Researcher: Which surface does this minibinder cover on the OmpH family outer membrane protein from Phaeodactylibacter?

The target sequence is: MRIRLGTFIAVAIALACAPIDNRQPPGSEDVFAVRDSIRNVLLLRLGEAKQAINRRSEMLERKAYSVGSREAKALRAEAAQLEKYYQQLNARSQVLEQDSILGQWFSQQGALEVELLEVSQALGQPF

The starting binder is: SARRELLERAYPRYKALRAEAHREMRRRQEEKARRTGDPEEARRTLEEFRAAQQESLDDFRALID

The two are predicted to dock like this:
């Protein structure tokens, strides 16, 4: 028994097409759509960075078994720092997944860009 | 200081996302104005969106200071 991907998409589309709540001002659906577009871009970047952290951490763990104790300690210290970055990015992902006001999102973008830059520097690749 | 330096390096990326949001919102409002024949509502929505983005820019600048 399989859940069809189209069933999920149809449900999401139907919810997105629901009539505007009386409590929302005119034009608010376009604001939410732009917010969602920006949110999706940011969530994709966060996901890519988290995946890159996981790949680097897995490599560091494997290498730590094949080197001397001093080098292994340095590799494990790097992995520990990457775990801290992962938890920061995951917290941002959780905030962005919540339904929030457009202005609140823009206020958080600066800190998010700094966090992604830190990971980009640690891993040597852009996000 | 190190945090401030990172924030200053992140500022261009933040501005790029805001510019992309502006372009997308303008595109949507232009399409809506053609569909509904109501360009005044489209202008008002764009003005409100720009005001919200200006507030967000001011907040980001405060983080640098």

Modeller: Its two helices cover a mostly helical surface, with target Asp30, Val34 and Ile38 in one stretch and Phe106 through Glu118 in another. All structures and binding effects here are computed from models, not measured. Each round makes substitutions in the incumbent, the best binder so far.

Researcher: What does F49I do?

Modeller: Binder Phe49 rests against target Val34. Isoleucine ranks worse, and the variant has no reliable pose. A shorter, branched side chain may fail to fill the ring's space.

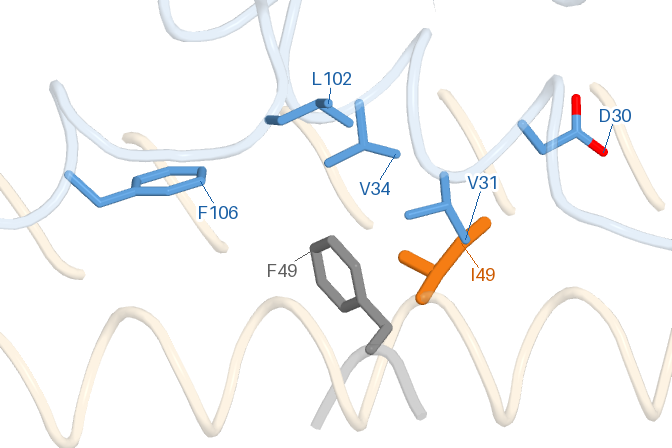
F49I near target Val31, Val34 and Phe106, with the old side chain gray, the new one orange and target residues blue. These views use one predicted model apiece and draw its polar contacts as dashes; only those that persist from model to model count as bonds in the text.

Researcher: And Q29H?

Modeller: Binder Gln29 hydrogen-bonds to target Asp30. Predicted binding is reduced. The placement is uncertain, but histidine may be unable to reproduce that bond's geometry.

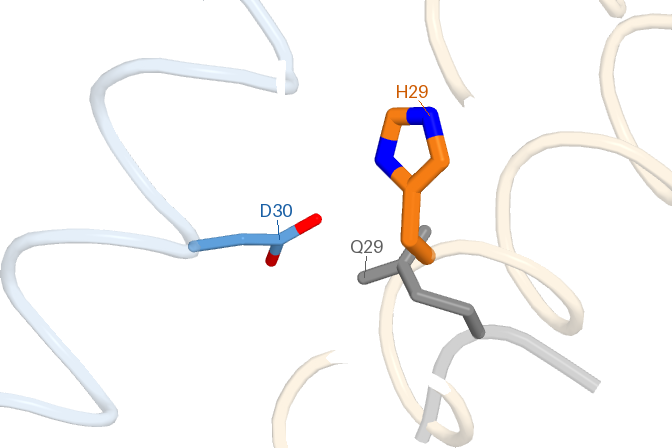
Q29H beside target Asp30.

Researcher: What about P12E, M25E and S56A together?

Modeller: Binder Pro12 has no steady contact, Met25 touches target Asp30, Val31 and Val34, and binder Ser56 hydrogen-bonds to the target's Phe106 backbone. The combination is predicted to be damaging, leaving no dependable pose. Repulsion from Asp30 or the missing hydroxyl could contribute, but neither is isolated.

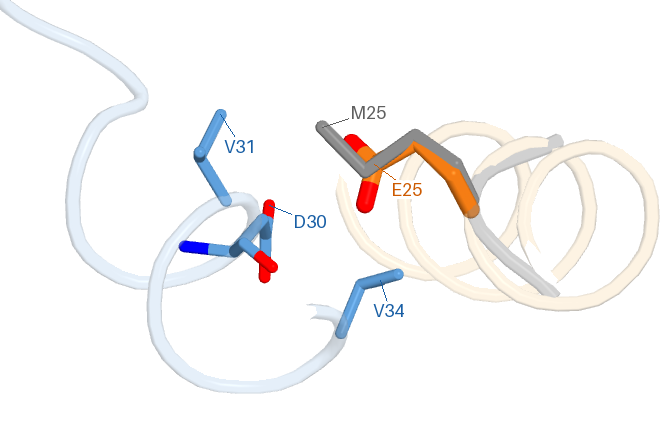
M25E overlaid on the earlier pose, with target Asp30, Val31 and Val34.

Researcher: How does K32L fare?

Modeller: Binder Lys32 forms a salt bridge with target Asp30. The variant is expected to be a weaker binder and cannot be placed confidently. The likely cost is the charge pair, which leucine cannot make.

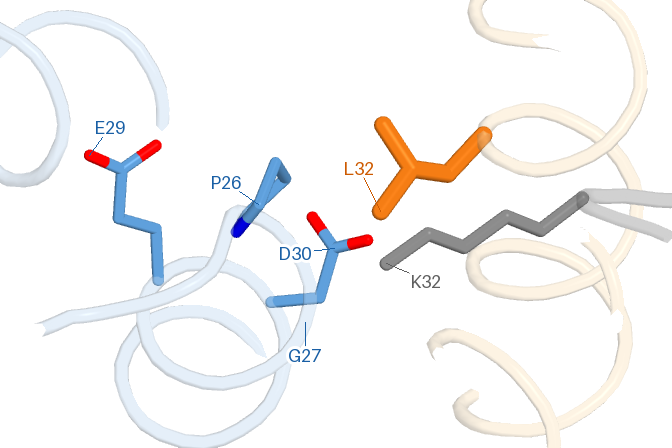
K32L near target Glu29 and Asp30.

Researcher: What happens with Y14R?

Modeller: Binder Tyr14 lies against target Gln109. Arginine is predicted to diminish binding. With the pose unresolved, I can only infer that a long, charged side chain fits poorly here.

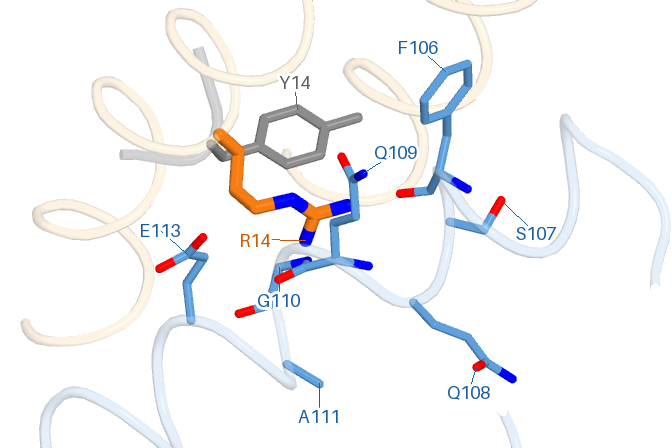
Y14R overlaid on the earlier pose, with target Gln109, Gly110 and Glu113.

Researcher: And R13Y, Q53F and D59E?

Modeller: Binder Arg13 touches target Glu113 and sits near the like charge of target Arg45. Binder Gln53 meets target Phe106, while binder Asp59 has no steady partner. The set ranks worse and gives no trustworthy pose. Losing attraction to Glu113 might outweigh relief from Arg45, though any of the substitutions could be responsible.

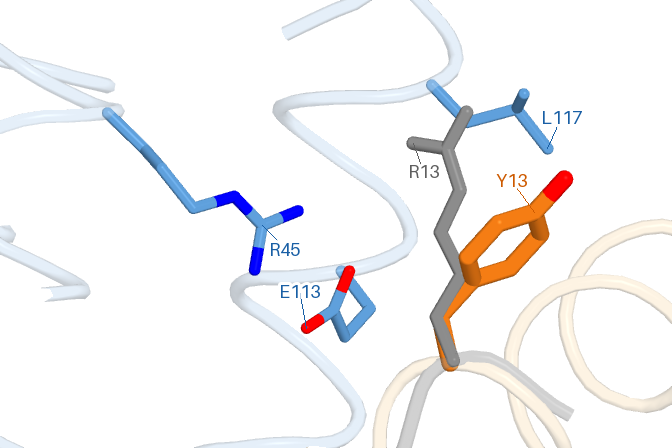
R13Y overlaid on the earlier pose, with target Arg45, Glu113 and Leu117.

Researcher: What about D59H alone?

Modeller: Binder Asp59 lacks a lasting contact, and predicted binding is essentially unchanged. Histidine touches target Ser107 and hydrogen-bonds to its backbone, while binder Thr45 meets target Gly27. These additions bring no evident benefit, so Asp59 stays.

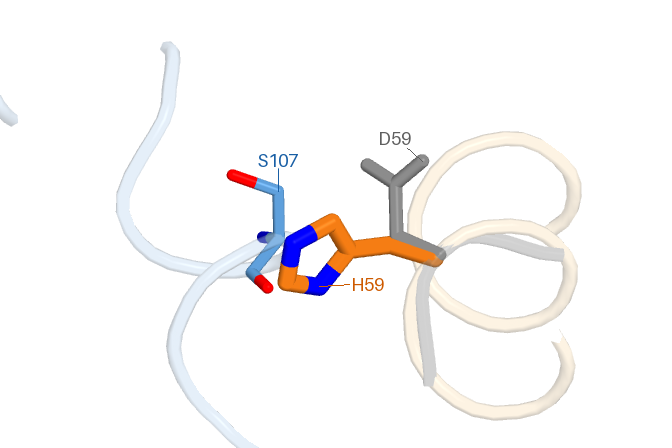
D59H beside target Ser107, with the old binder overlaid on the new pose.

Researcher: What does M25Q do?

Modeller: Binder Met25 covers target Asp30, Val31 and Val34. Glutamine reduces predicted binding, and no firm pose emerges. The valines probably favor a nonpolar neighbor, which also fits the earlier round containing M25E.

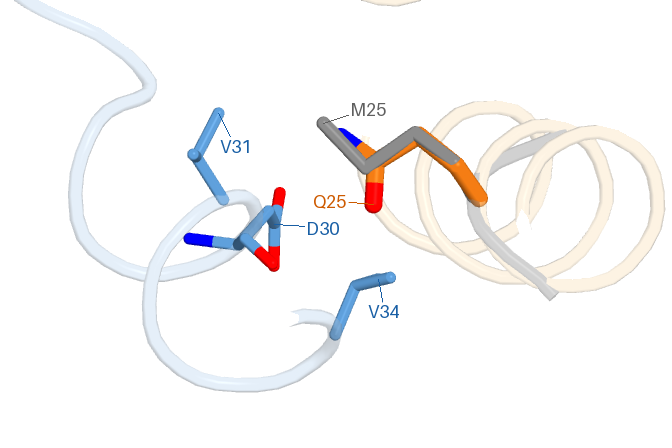
M25Q overlaid on the earlier pose, with target Asp30, Val31 and Val34.

Researcher: And L6H?

Modeller: Binder Leu6 nestles against target Val114, Leu117 and Glu118. Histidine is predicted to be damaging. Its placement is unclear, but a polar ring plausibly suits this largely greasy patch less well. The starting design remains the incumbent.

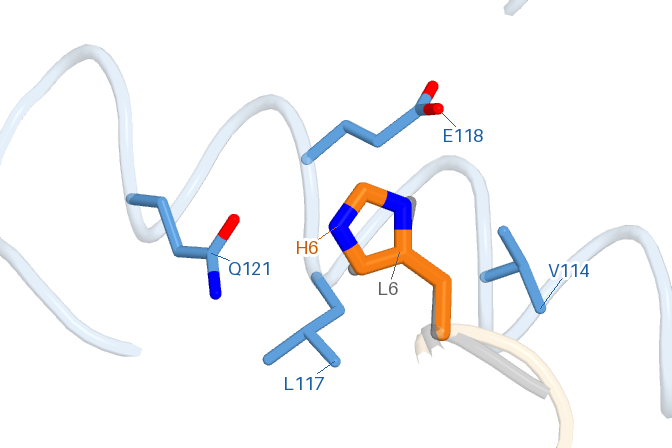
L6H overlaid on the earlier pose, with target Val114, Leu117 and Glu118.

Researcher: How about Y14L?

Modeller: This replaces the binder tyrosine touching target Gln109. It ranks far better and becomes the incumbent. Leucine contacts target Gln109, Gly110 and Glu113, and the pose shifts. Binder Arg13 reaches target Leu117, and binder Arg18 meets target Phe106 and hydrogen-bonds to Gln109. Meanwhile, binder Leu6 and Met25 lose target Leu117 and Val31, respectively. A compact nonpolar residue may let the helices settle together better than tyrosine or arginine does.

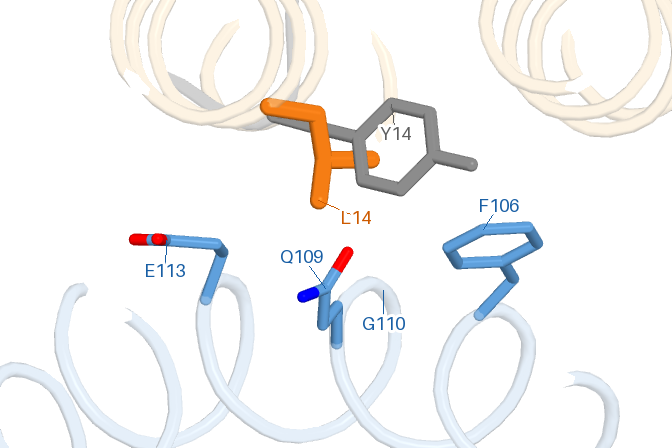
Y14L with target Phe106, Gln109, Gly110 and Glu113.

Researcher: What comes of T45A?

Modeller: Binder Thr45 only grazes target Gly27. Alanine is predicted to boost binding and is kept. It sits against target Pro26, and binder Met25 regains target Val31, although binder Leu14 loses target Gly110 and Glu113. Alanine's small size may suit this target loop, and its preference for helices could also help.

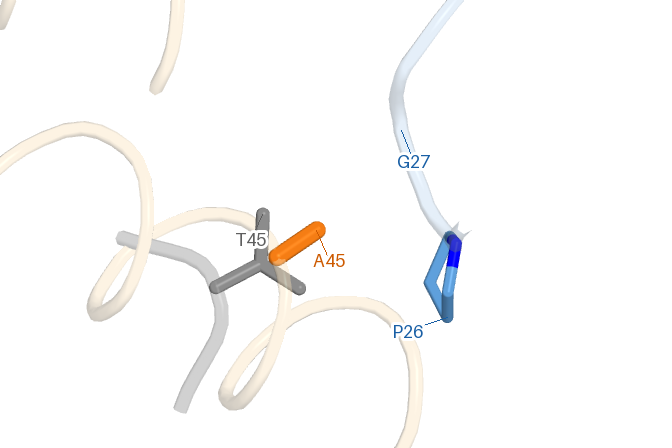
T45A beside target Pro26 and Gly27.

Researcher: And A52E?

Modeller: Binder Ala52 has no consistent target contact. Glutamate is predicted to be tolerated, without displacing the incumbent. It forms a salt bridge with target Arg35, whose benefit may be offset by the cost of stripping water from both charges.

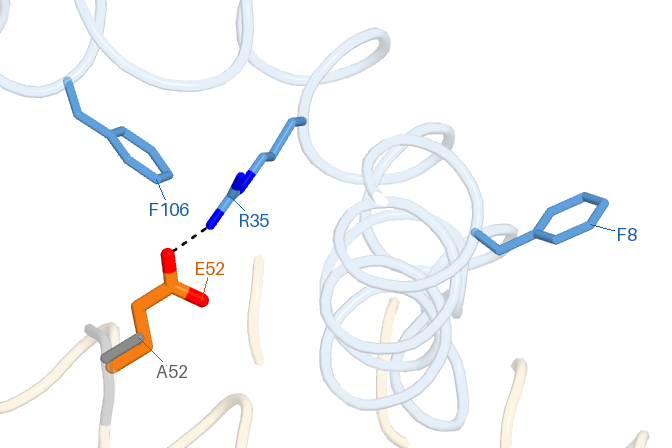
A52E with target Arg35 and Phe106.

Researcher: What about R9Q?

Modeller: Binder Arg9 leans on target Leu117. The variant ranks about the same, so arginine stays. Glutamine merely brushes target Leu117 and Gln121, suggesting that close packing here contributes little.

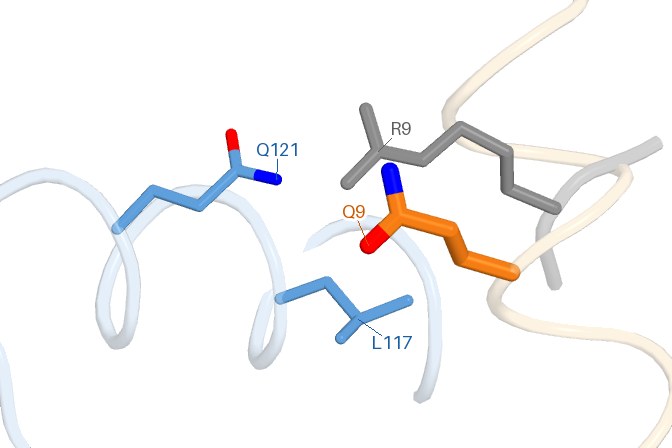
R9Q near target Leu117 and Gln121.

Researcher: How does E24L fare?

Modeller: Binder Glu24 touches target Val34 in the incumbent. Predicted binding is improved, and the substitution carries forward. Leucine spans target Val34 and Ile38, while binder Arg28 picks up target Ala33. That hydrophobic surface probably prefers a hydrocarbon to a carboxylate.

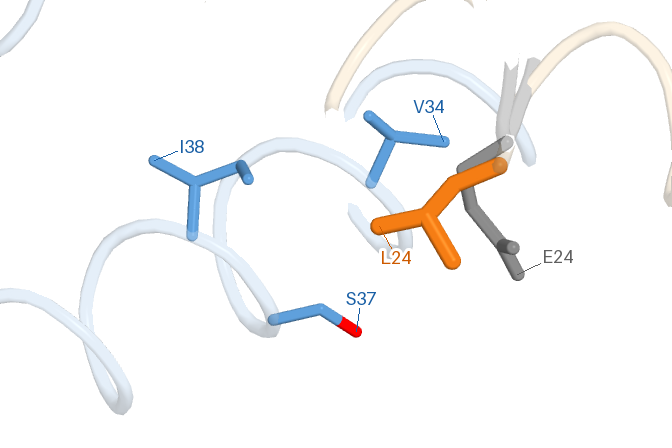
E24L with target Val34, Ser37 and Ile38.

Researcher: And L14R?

Modeller: Binder Leu14 rests against target Gln109. Arginine ranks far worse, so leucine stays. The variant has no reliable pose, as with Y14R, which strengthens the inference that a long, charged side chain is hard to accommodate against this target helix.

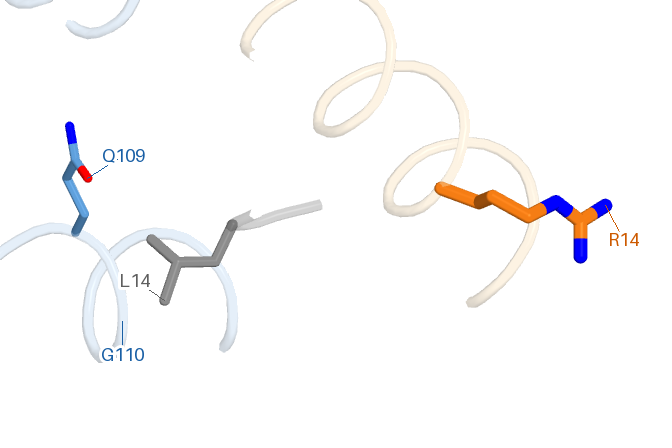
L14R overlaid on the earlier pose, with target Gln109 and Gly110.

Researcher: What happens with E5R, R18M and A52E together?

Modeller: Binder Glu5 and Ala52 lack steady partners, while Arg18 touches target Phe106 and hydrogen-bonds to target Gln109. This variant is expected to be a stronger binder, and all three substitutions are kept. Binder Arg5 still has no regular contact, and Met18 retains target Phe106 without the hydrogen bond. Binder Glu52 pairs with target Arg35 and also touches Phe106. Packing around that ring may help, but A52E alone was neutral earlier, and no single substitution can take the credit.

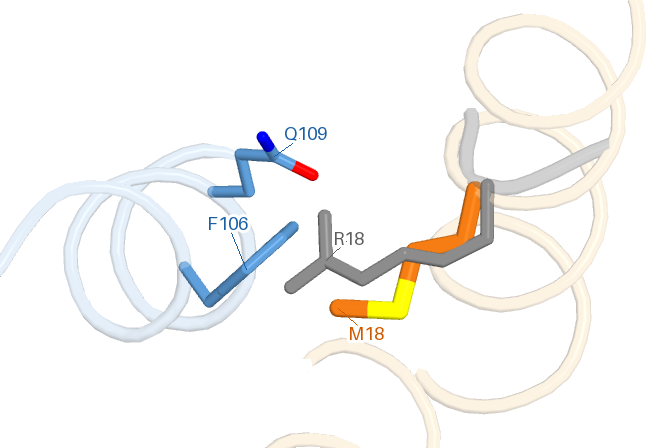
R18M with target Phe106 and Gln109.

Researcher: What about M25F, E41Y and Q53I?

Modeller: Binder Met25 now touches target Asp30 and Val34, binder Glu41 lies against target Pro26, and binder Gln53 only skims target Phe106. The combination is predicted to diminish binding, so the incumbent stands. Binder Phe25 adds target Gly27 and Val31, binder Tyr41 keeps target Pro26 and hydrogen-bonds to the Gly27 backbone, and binder Ile53 settles against target Phe106. However, binder Leu24 loses target Ile38. The larger rings may disturb neighboring packing, though the effects of the substitutions cannot be separated.

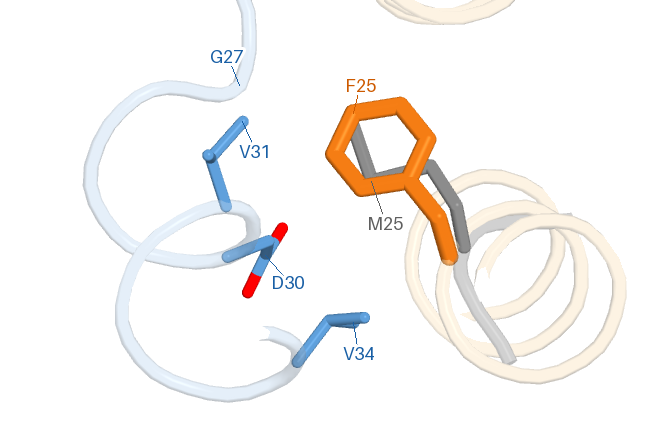
M25F with target Gly27, Asp30, Val31 and Val34.

Researcher: What does L17M do?

Modeller: Binder Leu17 contacts target Ile38, Leu42 and Gln109. Predicted binding is about unchanged, and leucine stays. Methionine keeps target Ile38 and Leu42 and trades Gln109 for Val41, so either nonpolar side chain seems to cover this patch adequately.

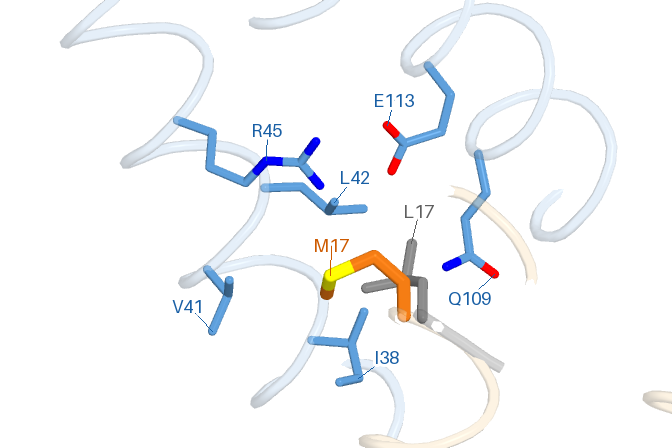
L17M with target Ile38, Val41, Leu42 and Gln109.

Researcher: Which design ranks best overall?

Modeller: It carries E5R, Y14L, R18M, E24L, T45A and A52E. It ranks far better than the start, and its interface is predicted with confidence.

Its sequence is: SARRRLLERAYPRLKALMAEAHRLMRRRQEEKARRTGDPEEARRALEEFRAEQQESLDDFRALID

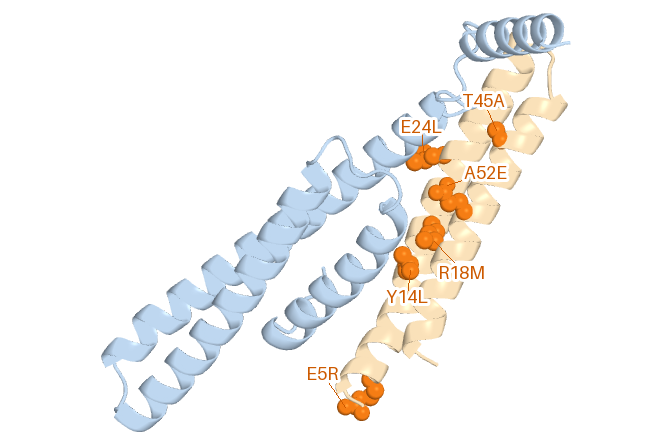
The whole final complex, with the target pale blue, the binder pale orange and side chains that differ from the start as orange spheres.

Researcher: What does this target want from a binder?

Modeller: The predictions favor a nonpolar face along the binder's first helix. The clearest gain comes from binder Leu14 against target Gln109 and Gly110. Binder Leu24 and Met25 cover the patch around target Val34, leucine or methionine at binder position 17 meets target Ile38 and Leu42, and binder Leu6 covers target Val114 and Leu117. On the second helix, the predictions favor binder Phe49 over isoleucine and Ala45 over threonine.

They also favor keeping polar partners for target Asp30, namely binder Gln29 and Lys32. Binder Met18 and Glu52 flank target Phe106, with Glu52 pairing with target Arg35, but their benefit appears only as a set with binder Arg5.

The predictions argue against arginine at binder position 14, glutamine at 25, histidine at 6 or 29, and leucine at 32. Extra contacts alone are a poor guide, since a new hydrogen bond or salt bridge can leave predicted binding unchanged.